Side-chain changes in a minibinder against an iron chaperone

The target was an iron chaperone from Terrimonas ferruginea, or possibly one domain of it: MAFTSIDAYIASCAAEHKEGLEQMRQIIRKAAPGAEEVISYAMPTFRLNDRNLIHFAANKNHIGLYPGPGVIEEFAAETTAYNGSKGSIHFPYDKALPKTLITRMVKAGIRRNEERAAKRAKK

The starting binder was a 66-residue minibinder: RRRRRRRILRYLKYIARKLKKSGINFSDPDKAMIEDLINADEIFDDDDEDAIELMAAVIIDLIEEQ

In silico complex, binder last:
Amino acid sequence: MAFTSIDAYIASCAAEHKEGLEQMRQIIRKAAPGAEEVISYAMPTFRLNDRNLIHFAANKNHIGLYPGPGVIEEFAAETTAYNGSKGSIHFPYDKALPKTLITRMVKAGIRRNEERAAKRAKK
Amino acid sequence: RRRRRRRILRYLKYIARKLKKSGINFSDPDKAMIEDLINADEIFDDDDEDAIELMAAVIIDLIEEQ
Repeated sequence: MAFTSIDAYIASCAAEHKEGLEQMRQIIRKAAPGAEEVISYAMPTFRLNDRNLIHFAANKNHIGLYPGPGVIEEFAAETTAYNGSKGSIHFPYDKALPKTLITRMVKAGIRRNEERAAKRAKK
Repeated sequence: RRRRRRRILRYLKYIARKLKKSGINFSDPDKAMIEDLINADEIFDDDDEDAIELMAAVIIDLIEEQ
């Protein structure tokens, strides 16, 4: 594994990108206080209930957020201003992060994660 | 048994290997992502569909940056 922590990951990134990456980390940490920080797929990752909750990455021209395809679909109308894919949303490095929007997406991810955990417990 | 998910995983790993061999000068974090995609475990439970979607999204983002 090339990185063992989110600190090490951010330390490896271009100096001009570090502030935005740390801000993304803090937004997610605050929205998901029960989640554990890990590295998965060589990306900053938060885990909850023994599953990955959300990832982010230092992409070339933007911060990539990977909240799960269900969360992206749920917020499709509110994220039309951002580029992305069915599984990612891109936040340009040169623009302020939308803290409230990201917080809401993290909380939707938590709801979905908890629903899945409850289904696993019934088995 | 998830034969469809295994087929998709093999295809995504194939694309990741092609990216590695492409000659593109990826950043160190991108190189690490490509290596982890190539080496991803094939063990899935019913909650692993998001894992496949994540891998696809990462690959799409890597390709689109070029």

Every structure and every effect on binding described here was computed, and none was measured.

The binder met the target with its second and third helices and the acidic loop between them. On helix 3, L54, A57 and V58 lay over a patch formed by target Y41, M43, H55, Y66 and G87, while D61 hydrogen-bonded to target Y66, S88 and H90. Helix 2 ran from target F3 and Y9 to Y41 and A42, and the loop formed salt bridges with target R51, R116 and K123. Each mutant was made from the best design so far, called the template, and compared with it.

With D30E+M55L, computed binding went up. On helix 2, D30 had only grazed target A58, whereas glutamate, one carbon longer, reached the backbone of target K60 and formed a hydrogen bond. On helix 3, leucine rested against target Y41 as methionine had. The new bond is a plausible source of the gain, although neither change was tested alone. This mutant became the template.

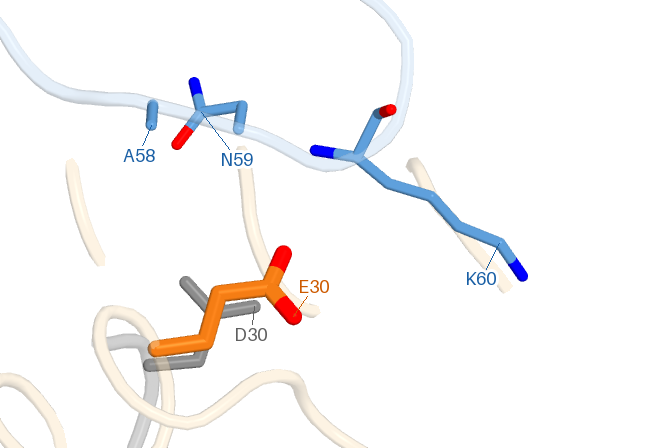
D30E is shown near target A58, N59 and K60, with the old side chain gray, the new one orange and target residues blue. Here and below, any dashes link polar atoms that lie close in one sampled model; only those that persist from model to model count as bonds in the text.

E30F+A57K was far less likely to bind, by the model, and could not be placed reliably on the target. A phenylalanine side chain cannot make the hydrogen bond of E30, and lysine put a long, charged chain where a methyl group had fitted against target Y66 and G87. Either could have disrupted the interface.

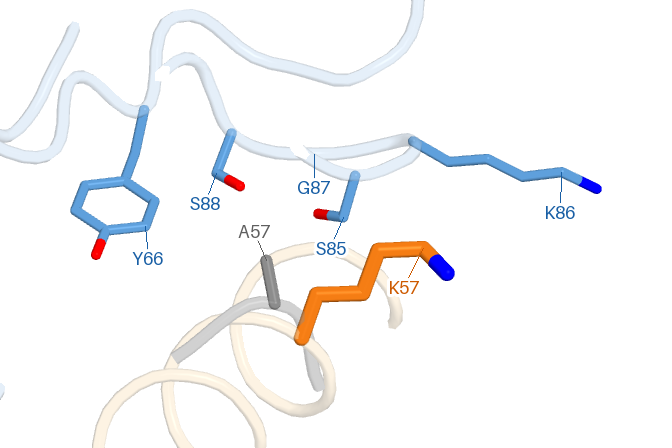
A57K is shown with target Y66, S85, K86, G87 and S88.

D28H+E65R left predicted affinity about the same, so the template was kept. On helix 2, histidine made fuller contact with target F3. Near the end of helix 3, arginine traded a hydrogen bond to the backbone of target K60 for a backbone bond with target N61, and brought a positive charge close to that lysine. Binder D48 also lost its hydrogen bonds to target Y41 and N52. Gains and losses may have cancelled.

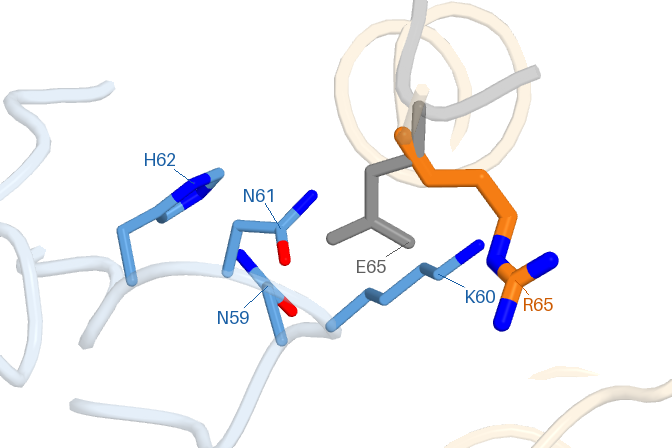
E65R appears beside target N59, K60, N61 and H62.

The mutant D48L+I60T was predicted to bind worse. In the loop, leucine could not replace the hydrogen bonds from D48 to target Y41 and N52 and found no stable partner, while neighbouring binder E49 lost its salt bridges to target R116 and R120. Binder position 60 only brushed target S85 before and after, so the disturbed loop seems the likelier cause.

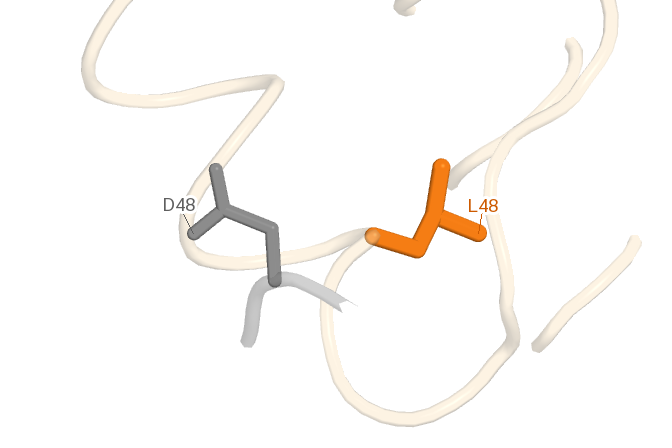
D48L is shown with the old binder laid onto the new pose and no target residue close enough to draw.

Predicted affinity was far lower for D48L+A57V. Leucine again had no lasting contact. Valine touched target S88 as well as Y66 and G87, but on helix 2, A32 lost target F3 and M33 lost target A42 and A57. Because the previous mutant shared D48L and suffered less, the comparison points to valine, whose branched side chain may have needed more room than the site offered.

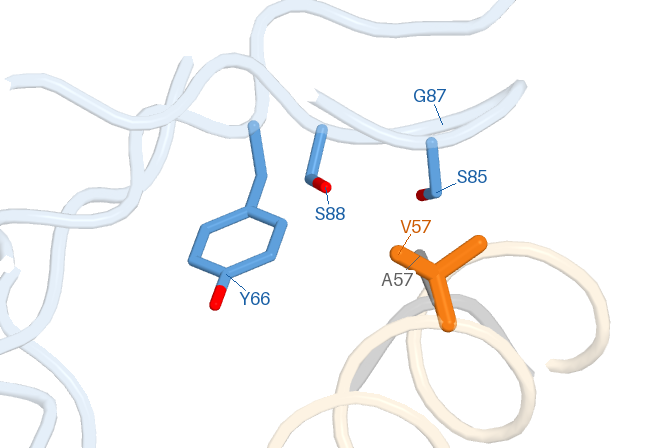
A57V is drawn among target Y66, S85, G87 and S88.

Computed binding went down with D46Y+E65A. In the loop, tyrosine made no steady contact, and the backbone hydrogen bond from D46 to target R51 disappeared, as did the salt bridge from binder E49 to target R120. Alanine still touched target K60 but no longer bonded to its backbone or reached target N59. Both changes removed polar contacts, so both may have contributed.

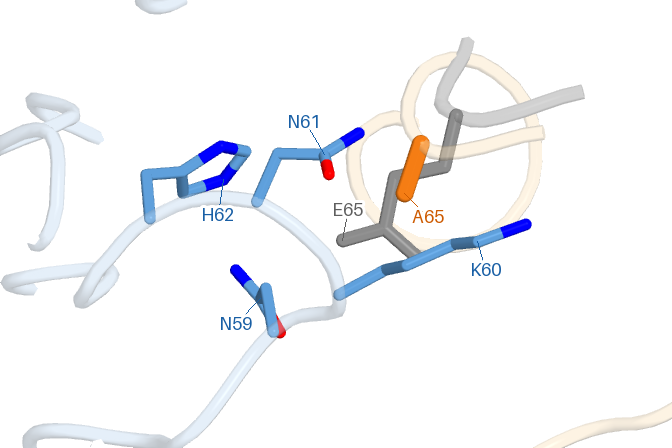
E65A is shown next to target N59, K60, N61 and H62.

L54A+D61G was predicted to bind far worse, and no trustworthy bound structure emerged. In the template, L54 had nestled among target Y41, M43, H55 and Y66, and D61 had bonded to target Y66, S88 and H90. Trimming both probably stripped helix 3 of a hydrophobic anchor and a polar one together. Glycine also tends to destabilize helices.

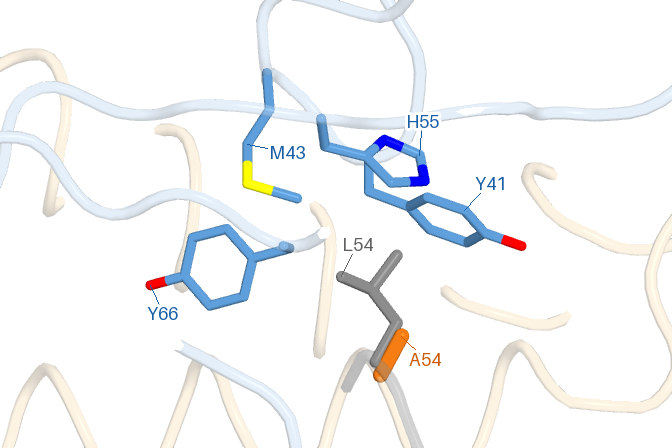
L54A is laid onto the earlier design's pose, with target Y41, M43, H55 and Y66.

For P29N+E65Q, computed binding went down sharply. The local contacts did not explain this: asparagine kept the proline's contact with target Y9 and added target F3 and a hydrogen bond to S12, while glutamine kept the glutamate's contacts and added target H62. Binder A32 and M33 did lose contacts, so the rigid proline may have helped to position helix 2.

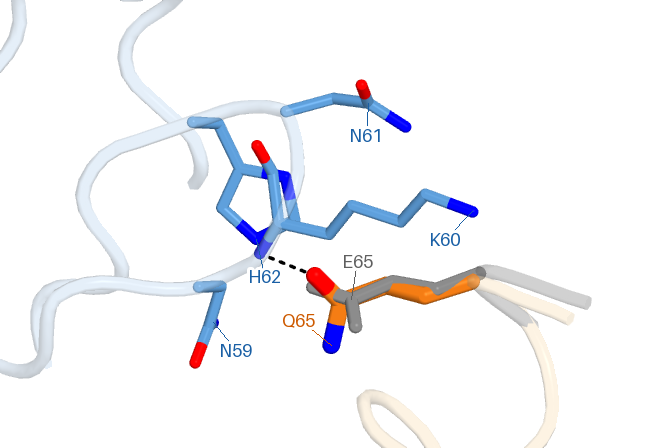
E65Q is drawn with target N59, K60, N61 and H62.

By the model, D50N+D61S was less likely to bind. Neutral asparagine gave up the loop's salt bridge from D50 to target R116 and scarcely reached target P69. The shorter serine kept a hydrogen bond to target H90 but not those to Y66 and S88. This suggests that charge mattered at binder position 50, that the full carboxylate mattered at 61, or both.

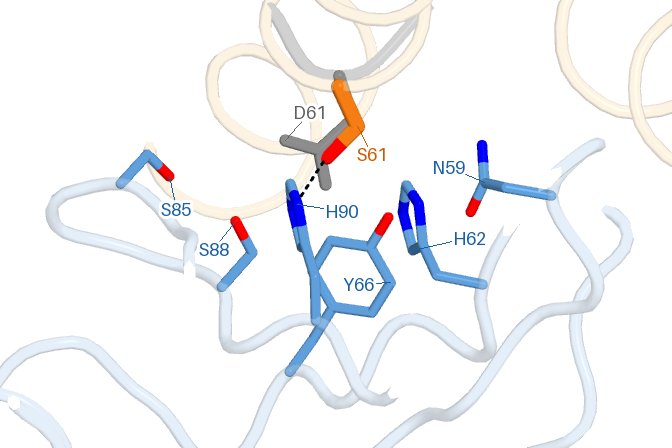
D61S appears with target N59, H62, Y66, S85, S88 and H90.

E53N+A57L had a much lower predicted affinity. On helix 3, asparagine lost the contact that E53 had made with target P69. Leucine still lay against target Y66 and G87, but the binder loop lost hydrogen bonds to target Y41, R51 and N52. As with valine, extra bulk at position 57 may have shifted the binder, though E53N could share the blame.

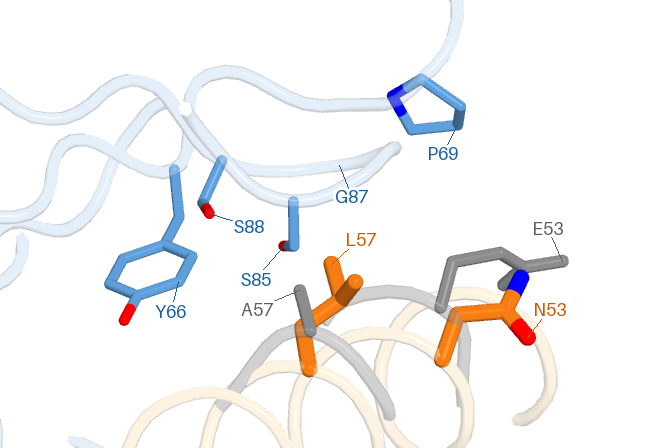
A57L and E53N are shown with target Y66, P69, S85, G87 and S88.

The mutant D50S+E53L was predicted to bind much worse. Leucine preserved the contact of E53 with target P69, but serine lost the hold that D50 had on target P69 and R116. Elsewhere in the loop, D48 lost its hydrogen bonds, and D46 exchanged its backbone bond to target R51 for a salt bridge. Removing the acid at position 50 was again a plausible cause.

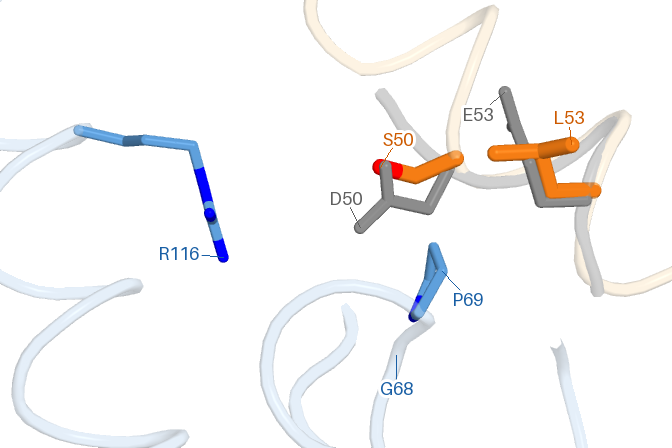
D50S and E53L appear near target G68, P69 and R116.

With L54F+E65K, the binder was far less likely to bind, by the model. Phenylalanine met the same target residues as leucine, while lysine stayed against target N59 and K60 without the glutamate's hydrogen bond. Binder E30 and D48 lost their bonds to target K60 and Y41, respectively. The rigid ring may have crowded the site. Positive charge at position 65 is a less convincing explanation alone, since the E65R mutant had held level.

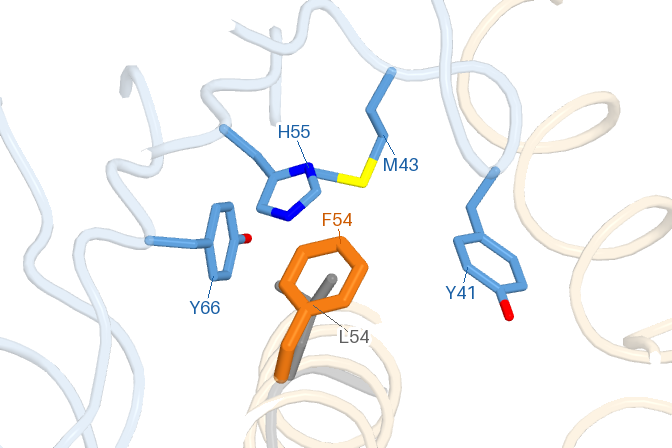
L54F is drawn among target Y41, M43, H55 and Y66.

Computed binding was essentially unchanged by A51I+A57S, and neither change was carried forward. On helix 3, isoleucine leaned on target Y41, which alanine had hardly reached. Serine kept the contacts with target Y66 and G87 and added hydrogen bonds to target S85 and the G87 backbone, suggesting that a small polar side chain could fit here. The loop gained salt bridges but lost hydrogen bonds, a reminder that new contacts need not add up to a net gain.

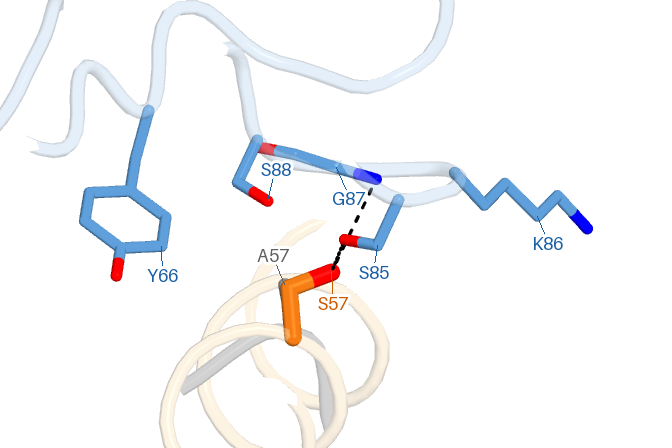
A57S is shown beside target Y66, S85, K86, G87 and S88.

Predicted affinity was lower for D36N+D50P. On helix 2, asparagine sat against target Y41 and A42 just as aspartate had. Proline removed the salt bridge to target R116 and only skimmed target P69, and the loop's other contacts rearranged. The result agreed with the earlier replacements of D50, although proline's restricted backbone could have added its own cost.

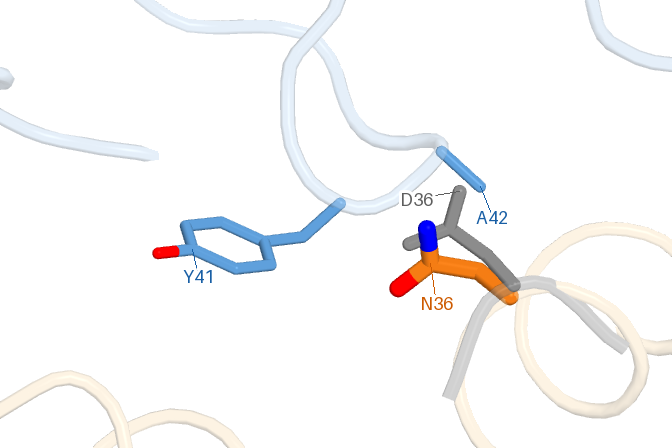
D36N appears next to target Y41 and A42.

D36A+A40I was predicted to bind better. Both positions lie on helix 2. Alanine kept only a faint touch on target Y41 and A42, while isoleucine settled against target Y41 from a position that had made no steady contact. In the loop, D45 and D47 gained backbone hydrogen bonds to target Y41 and R51, respectively, though binder M33 and D46 lost contacts. Covering the tyrosine ring with a hydrophobic side chain, and removing a charge beside it, may both have helped. This mutant became the template.

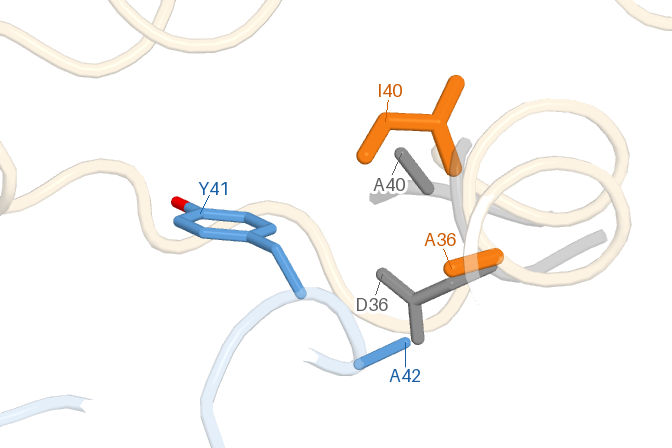
D36A and A40I are drawn with target Y41 and A42.

Against that template, M33A+L54M was about as likely to bind, by the model, and was not adopted. Alanine on helix 2 gave up the contact of M33 with target M43. Methionine at position 54 reached target Y41, M43, H55 and Y66 as leucine had, so a flexible hydrophobic chain of similar size appeared to be an acceptable substitute.

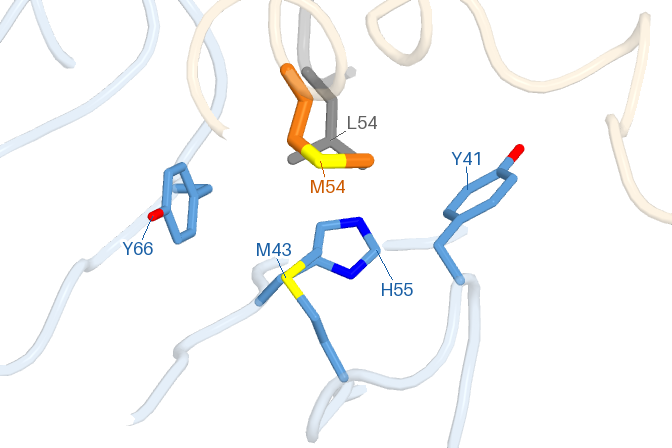
L54M is shown among target Y41, M43, H55 and Y66.

The best design overall carried D30E+D36A+A40I+M55L, with a confidently modelled interface and a higher predicted affinity than the starting binder. Its sequence was: RRRRRRRILRYLKYIARKLKKSGINFSDPEKAMIEALINIDEIFDDDDEDAIELLAAVIIDLIEEQ

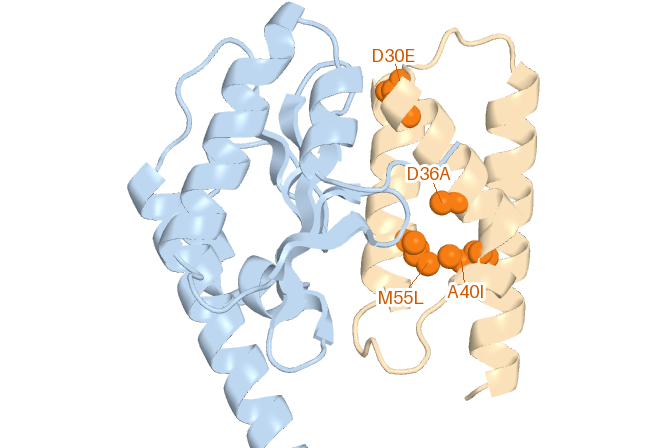
The whole final complex is shown with the target pale blue, the binder pale orange and the side chains that differ from the start as orange spheres.

Against this target, the predictions favored a closely fitted helix 3. Binder position 54 suited a medium-sized hydrophobic side chain, leucine or methionine, with V58 alongside it on target M43 and Y66. Position 57 suited alanine or serine, small enough to lie against target G87, and position 61 did best as an aspartate bonded to target Y66, S88 and H90.

Around that core, the predictions favored hydrophobic cover for target Y41, supplied by binder I40 and L55 with a small, neutral residue at 36, and a glutamate at 30 that could reach the backbone of target K60. These features arrived in pairs, so their separate contributions remained unknown. An acidic loop facing the target's arginines was also preferred, especially with binder D50 paired to target R116, and no mutant that replaced binder P29, D48, E53 or E65 improved on its template.

The choices to avoid, by the model, were side chains larger than serine at binder position 57, a very small or aromatic one at 54, and loss of the acid at 50 or 61. Each was tested alongside another change, so the advice is firmest at positions 50 and 57, where several different replacements pointed the same way.